# Mutations in a nanobody designed against a Desulfobulbaceae DUF4911 protein

The target was a DUF4911 domain-containing protein from Desulfobulbaceae.

Target sequence: MVHDDLCEFCFRIRPERISLFRFILEGYDGLATLSTLDARKGYVKTLVPKSRVGEFLPLMASISALLKK

Starting nanobody (numbered sequentially, not by an antibody scheme): QVQLQESGGGSVQAGGSLTLSCAASGYKGRPYYSGWFRQAPGKENEGVAAINVSDGSTTYADSVKGRFTISRDNAKDTVYLRMNSLKPEDTAIYYCASVYQDEEEPVNDLYWGQGTQVTVSS

Modelled complex:
Amino acid sequence: MVHDDLCEFCFRIRPERISLFRFILEGYDGLATLSTLDARKGYVKTLVPKSRVGEFLPLMASISALLKK
Amino acid sequence: QVQLQESGGGSVQAGGSLTLSCAASGYKGRPYYSGWFRQAPGKENEGVAAINVSDGSTTYADSVKGRFTISRDNAKDTVYLRMNSLKPEDTAIYYCASVYQDEEEPVNDLYWGQGTQVTVSS
Repeated sequence: MVHDDLCEFCFRIRPERISLFRFILEGYDGLATLSTLDARKGYVKTLVPKSRVGEFLPLMASISALLKK
Repeated sequence: QVQLQESGGGSVQAGGSLTLSCAASGYKGRPYYSGWFRQAPGKENEGVAAINVSDGSTTYADSVKGRFTISRDNAKDTVYLRMNSLKPEDTAIYYCASVYQDEEEPVNDLYWGQGTQVTVSS
């Protein structure tokens, strides 16, 4: 099992976009694991290896409009 | 609303140095992470550096390790990127990004700036 310390980032997104978000993240081999905290409110949690946070943040900046109102 | 303003970009010859600043203003939660990313013409965004605000730990892209240093002044809510030994391939628009923990909702808020141009000539 490859371990890196994990960082947690939680977001509120449009509920109907949760499956899109999961699909996008799965395209970035091992970048983040997504869990749904509240499907109705669109609260999601991502777990990101600490060493890859620098990769994760610009991705989130680039896709933010697709995921939010 | 948080606004992030990058500054410190410009033109420099190869081997030179620049320091970028990113000042945050407006209402925000507790700072969590800050980072820099860049986009060169015709390329995807590349993460450059990130810093965890609470413990000060940092990460860097392999292409900049040993040359760039990220740091943060918590009192000023300002993040810096000191760039030494600059190369032409460092030419890009540099953006800062910051993540805050919202104090009312169990979510983080991500903000990014408009970018500052860095040009390194040979």

All structures and effects of mutations were predicted computationally rather than measured.

## Y32L + Y33M

The first variant replaced two CDR1 tyrosines. Y32 had hydrogen-bonded to the backbone of target E8 and lain against F9, while Y33 had touched target C7, F9 and V53. Compared with the starting design, the predicted outcome was a large loss in binding, and the pair was discarded.

L32 made no lasting contact, and M33 touched target F9, V53 and L57. Losing the hydrogen bond or either aromatic ring could have been responsible.

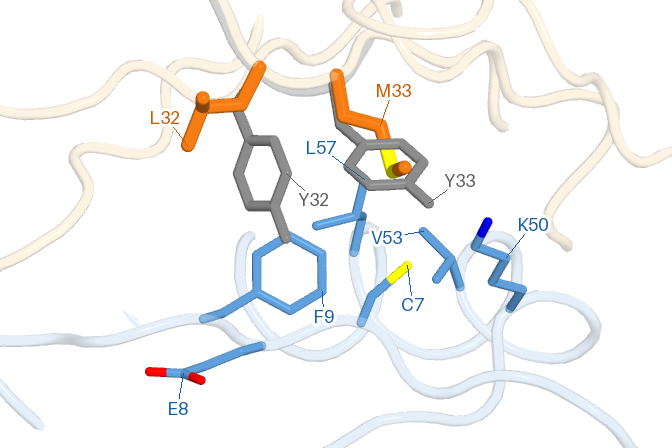
Y32L and Y33M near target C7, E8, F9, V53 and L57, with old side chains in gray, new ones in orange and target residues in blue. Here and below, any dashes link polar atoms that lie close in one sampled model; the text goes by what most predictions agree on, which may be fewer bonds.

## V99I

In CDR3, V99 rested against target F9 and L57. Applied to the starting design, V99I was predicted to favor binding, and the variant became the best design so far.

I99 touched the same residues. Its extra carbon probably filled more of the hydrophobic space between the target strand bearing F9 and the helix bearing L57.

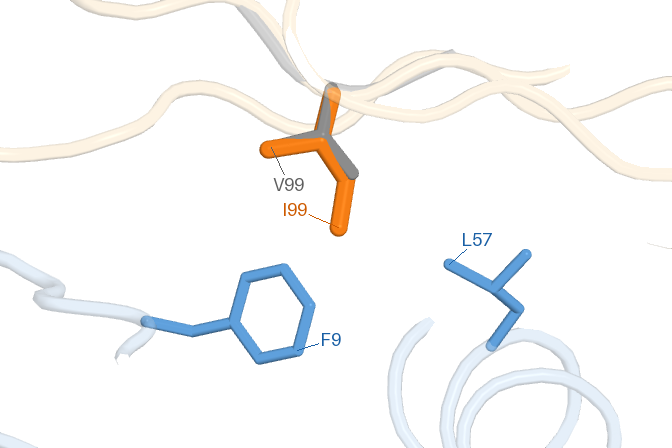
V99I beside target F9 and L57.

## Y32H + V107L

This variant changed Y32, the partner of target E8 and F9, along with CDR3 residue V107, which touched target F11, R12 and Y43. The pair underperformed the best design so far in predicted binding and was dropped.

H32 kept the F9 contact but not the E8 hydrogen bond, and L107 exchanged target R12 for C10. Binder P106 left target Y43, while binder N108 gained contacts with F9 and F11, and binder L110 with A61. The missing hydrogen bond may have contributed, although neither mutation was isolated.

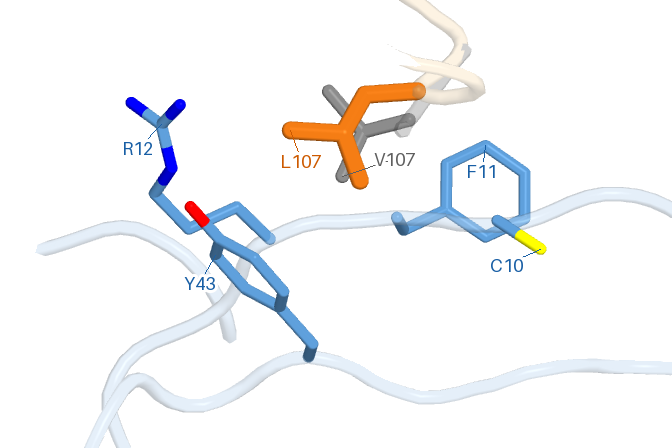
V107L with target C10, F11, R12 and Y43.

## L110I

L110 in CDR3 sat against M60 on the target helix. The change to isoleucine was predicted to destabilize binding relative to the best design so far, so leucine stayed.

I110 touched target L57 instead of M60. Because the two side chains are equal in size, shape probably mattered: branching next to the backbone may have shortened the reach toward M60.

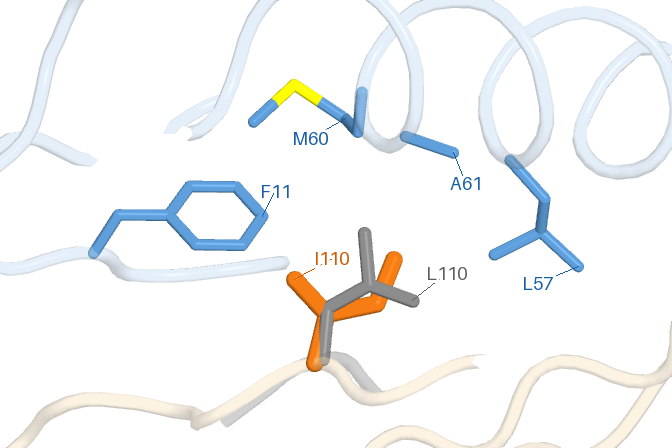
L110I among target F11, L57, M60 and A61.

## Y33W

Y33 in CDR1 covered a nonpolar patch formed by target C7, F9 and V53. According to the prediction, Y33W likely enhanced binding over the best design so far, and it was carried forward with V99I.

W33 preserved those contacts and also reached target K50, while binder T59 gained a hydrogen bond to the backbone of target S51. The larger ring system presumably covered the patch more fully.

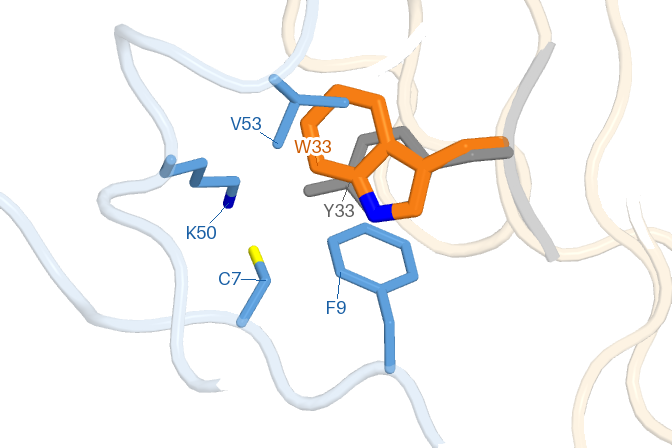
Y33W with target C7, F9, K50 and V53.

## N52D

N52 in CDR2 only grazed target K50. Against the best design so far, the computed outcome for N52D was a loss in binding, and it was not kept.

D52 remained peripheral and formed no salt bridge with the lysine. Binder W33 traded target C7 and K50 for L57, and framework F37 traded target A61 for G54 and L57. The added charge may have shifted the surrounding interface without gaining a partner of its own.

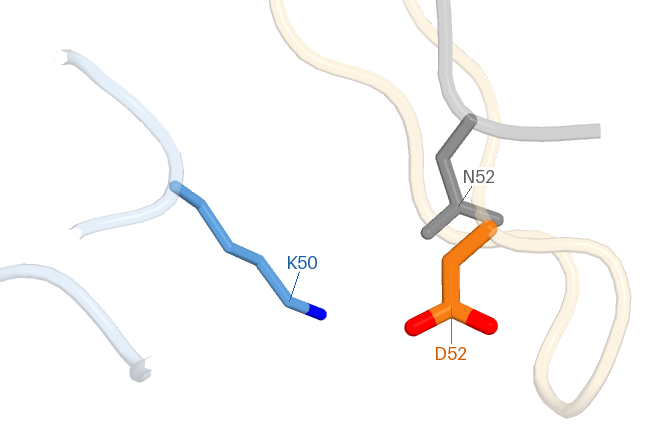
N52D near target K50.

## Q101R

Q101 in CDR3 had no persistent contact with the target. Q101R roughly matched the best design so far in predicted binding and was not adopted.

R101 found no partner either, suggesting that the position lay outside the interface.

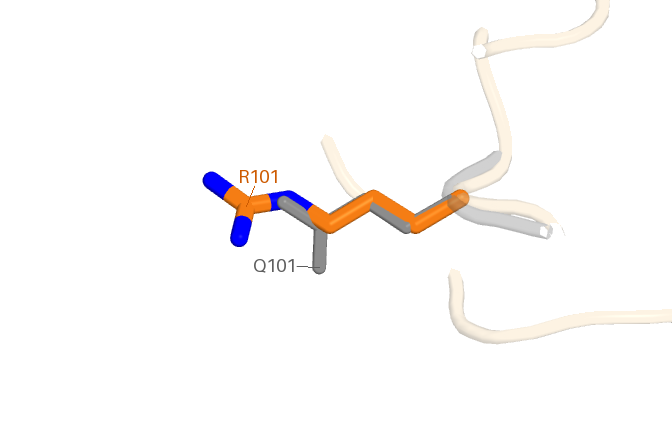
Q101R, with no target residue close enough to be drawn.

## D109S

D109, also in CDR3, lacked a regular target partner at this stage. Changing it to serine was predicted to be about neutral for binding, and the best design so far was retained.

S109 likewise made no stable contact. Binder A97 gained target L57 while binder V107 lost target R12, with no evident net effect.

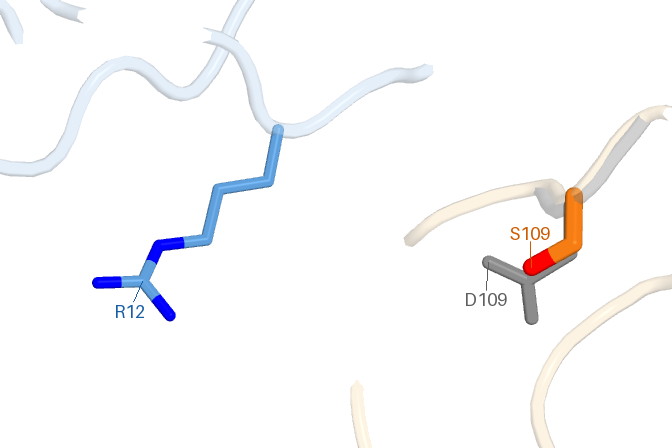
D109S near target R12.

## T59S

T59 in CDR2 touched target loop residue S51 and hydrogen-bonded to its backbone. The prediction indicated that T59S likely had little effect on binding, and the best design so far kept its threonine.

S59 still touched S51 but lost the hydrogen bond. Neither that bond nor the threonine methyl group appeared to contribute much.

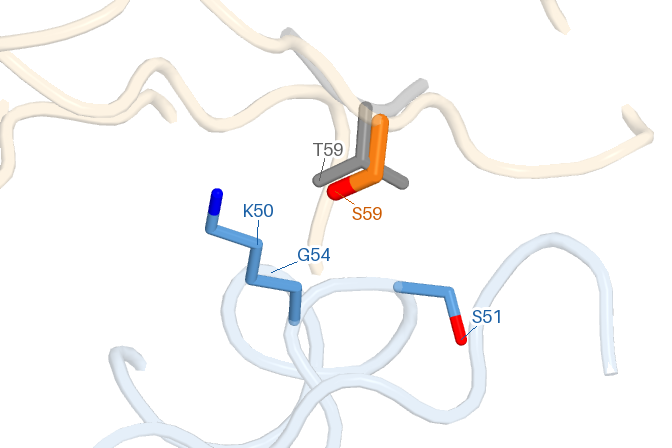
T59S with target K50, S51 and G54.

## Y32K

Lysine replaced the CDR1 tyrosine that bonded to the target E8 backbone and leaned on F9. With the best design so far as the comparison, predicted binding was about even, and tyrosine remained.

K32 gave up F9 but preserved the hydrogen bond. The ring thus seemed dispensable when a long side chain could still donate a hydrogen bond to the target strand.

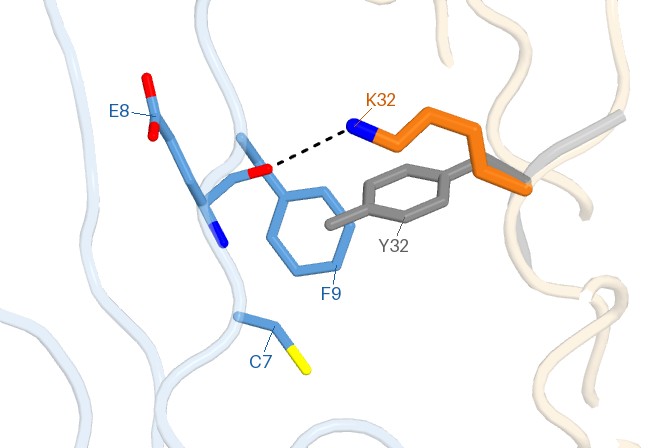
Y32K beside target C7, E8 and F9.

## Y32W

The same tyrosine, still in contact with target E8 and F9, was next changed to tryptophan. Applied to the best design so far, Y32W was predicted to disfavor binding and was rejected.

W32 lay against E8 and F9 without the backbone hydrogen bond. Taken with the lysine result, this suggested that the bond mattered more here than aromatic surface.

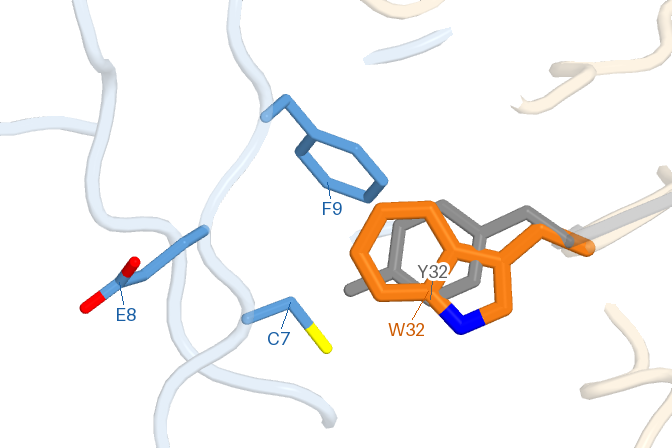
Y32W beside target C7, E8 and F9.

## G35Q

G35 in CDR1 made only marginal contact with target L57. G35Q fell far below the best design so far in predicted binding, and glycine was kept.

Q35 hydrogen-bonded to the backbone of target G54 and pressed against G54, L57 and P58, while binder T59 lost its bond to target S51. Despite adding contacts, glutamine probably crowded a spot where glycine had let the helix approach closely.

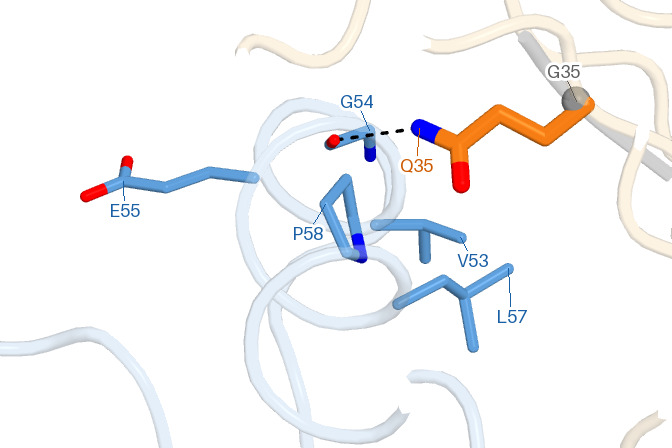
G35Q with target V53, G54, E55, L57 and P58.

## Y32R + P106G

This variant combined mutations at Y32, which engaged target E8 and F9, and CDR3 residue P106, which rested on target Y43. The change was predicted to stabilize binding relative to the best design so far, and both mutations joined Y33W and V99I.

R32 retained both the E8 backbone hydrogen bond and the F9 contact, whereas G106 left Y43 and only brushed target C10. Binder N52, A97 and N108 gained contacts with target K50, L57 and F9, respectively. Arginine offers a long nonpolar stem ending in hydrogen-bond donors, and glycine may have let CDR3 settle, but neither mutation could be credited alone.

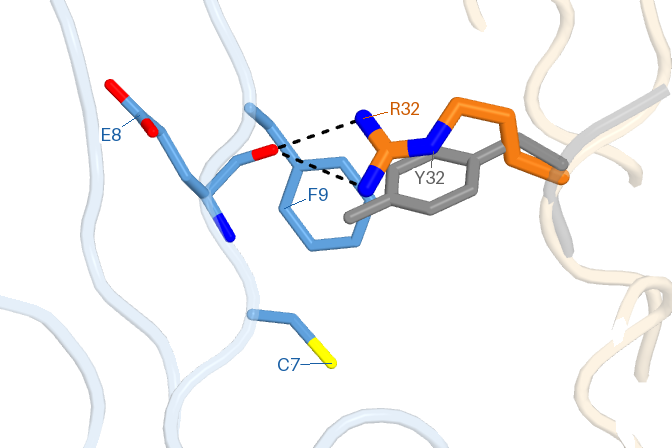
Y32R beside target C7, E8 and F9.

## I99N

I99 in CDR3 spanned target F9 and L57. Relative to the best design so far, the expected outcome for I99N was a large loss in binding, and it was discarded.

N99 touched only F9, although binder W33 picked up L57. Binder N52 and L110 lost target K50 and A61, respectively, and binder T59 lost its hydrogen bond to target S51. A polar amide was probably costly to bury in this hydrophobic site.

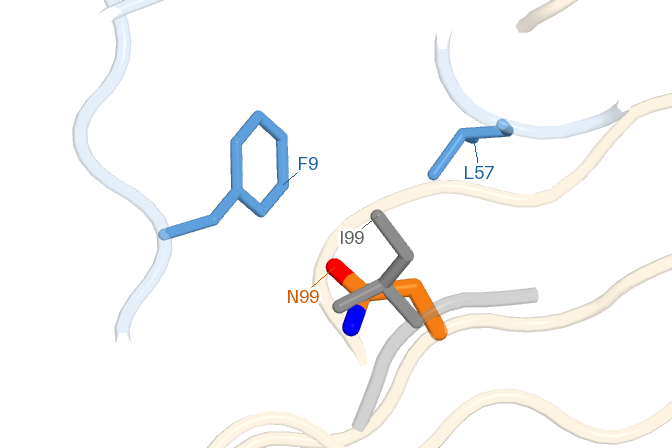
I99N beside target F9 and L57.

## I99V

This mutation returned binder I99, which touched target F9 and L57, to the original valine. In the best design so far, I99V was predicted to disfavor binding, so isoleucine stayed.

V99 kept F9, but both it and binder A97 lost L57, while binder V107 regained target Y43. The penalty was smaller than for asparagine, consistent with a site that preferred a nonpolar side chain and was better filled by isoleucine.

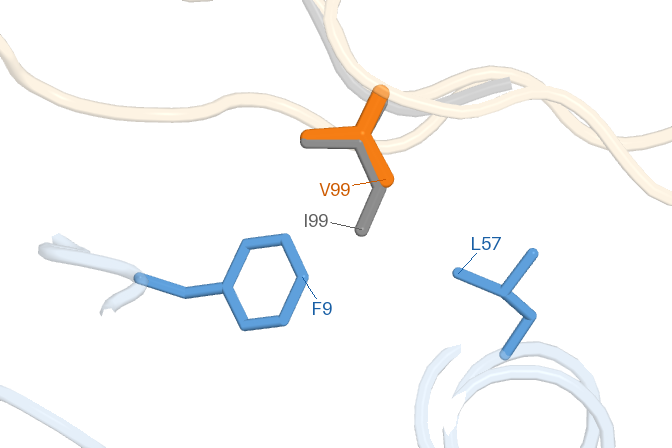
I99V beside target F9 and L57.

## N108D + D109Y

In CDR3, N108 touched target F9 and F11 and hydrogen-bonded to the C10 backbone through both its backbone and its side chain. Its neighbor D109 by now formed a salt bridge with target K68. The double mutation approximately matched the best design so far in predicted binding and was not carried forward.

D108 reproduced the asparagine's contacts. Y109 had no consistent partner, and binder V107 lost target R12. Aspartate's similar shape probably preserved the pairing with the strand, and the salt bridge seemed dispensable, though opposing effects could have canceled.

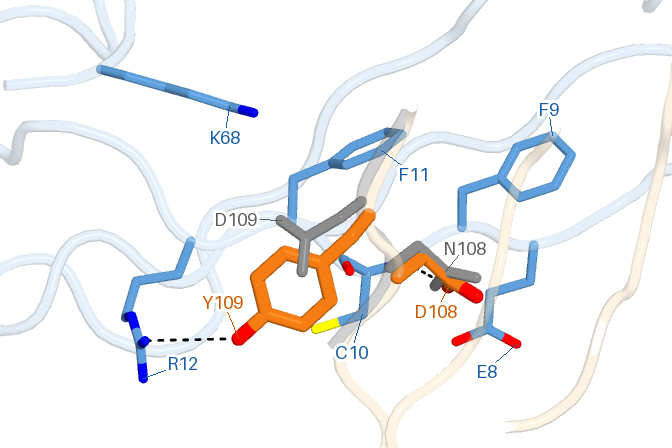
N108D and D109Y with target F9, C10, F11, R12 and K68.

## N108W

Tryptophan replaced binder N108, which bonded to target C10 and touched F9 and F11. The change was predicted to be strongly destabilizing for binding compared with the best design so far, and it was dropped.

The complex could not be modeled reliably, so contacts offered no explanation. The bulky ring may have been incompatible with the close approach of the two backbones.

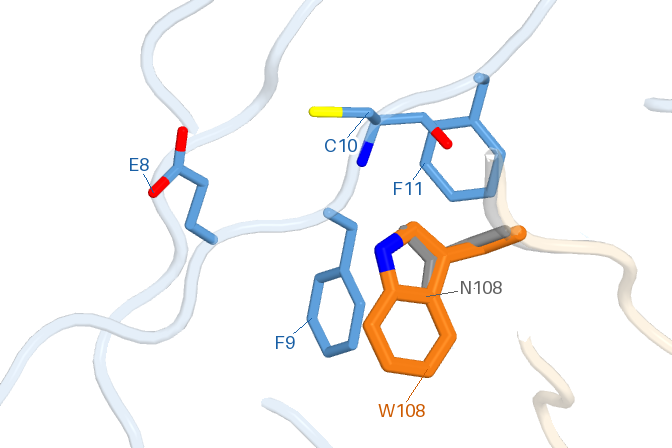
N108W with target E8, F9, C10 and F11.

## Y32R + Y33W + V99I + P106G

The best design overall carried these four mutations. Its predicted binding was far better than that of the starting nanobody, and its interface was modeled with confidence.

Final sequence: QVQLQESGGGSVQAGGSLTLSCAASGYKGRPRWSGWFRQAPGKENEGVAAINVSDGSTTYADSVKGRFTISRDNAKDTVYLRMNSLKPEDTAIYYCASIYQDEEEGVNDLYWGQGTQVTVSS

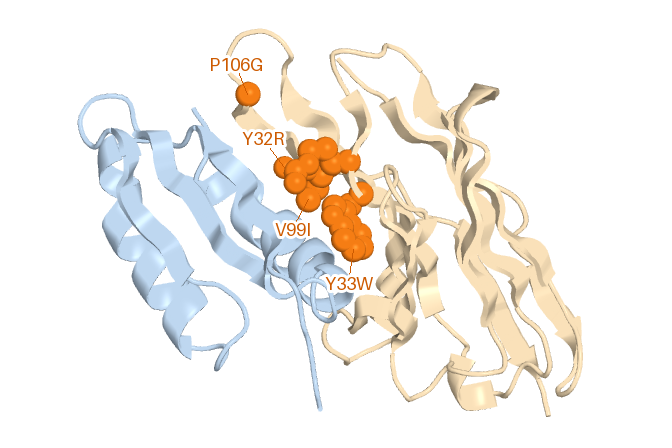
The whole final complex, with the target in pale blue, the binder in pale orange and the side chains that differ from the start as orange spheres.

The predictions favored a binder that covered the target's hydrophobic surface around F9, V53 and L57 with well-fitted side chains. Tryptophan did best at binder position 33 and isoleucine at 99, while leucine was preferred to isoleucine at 110, against target M60 and A61. Framework F37 and W112 also lined the helix, and CDR2 residues D55 and S57 made polar contacts with target K50, but these four were never varied.

Along the target strand, the predictions favored hydrogen bonds to the backbone. Binder position 32 suited a donor that bonded to target E8, as tyrosine, lysine and arginine did. Position 108 suited a compact polar residue, asparagine or apparently aspartate, paired with target C10. Glycine at 106 was favorable in combination with R32, and the mutations tried at 59, 101 and 109 made little difference.

The predictions argued against larger side chains at binder positions 35 and 108, a polar or smaller residue at 99, aspartate at 52, and residues at 32 that gave up the bond to target E8.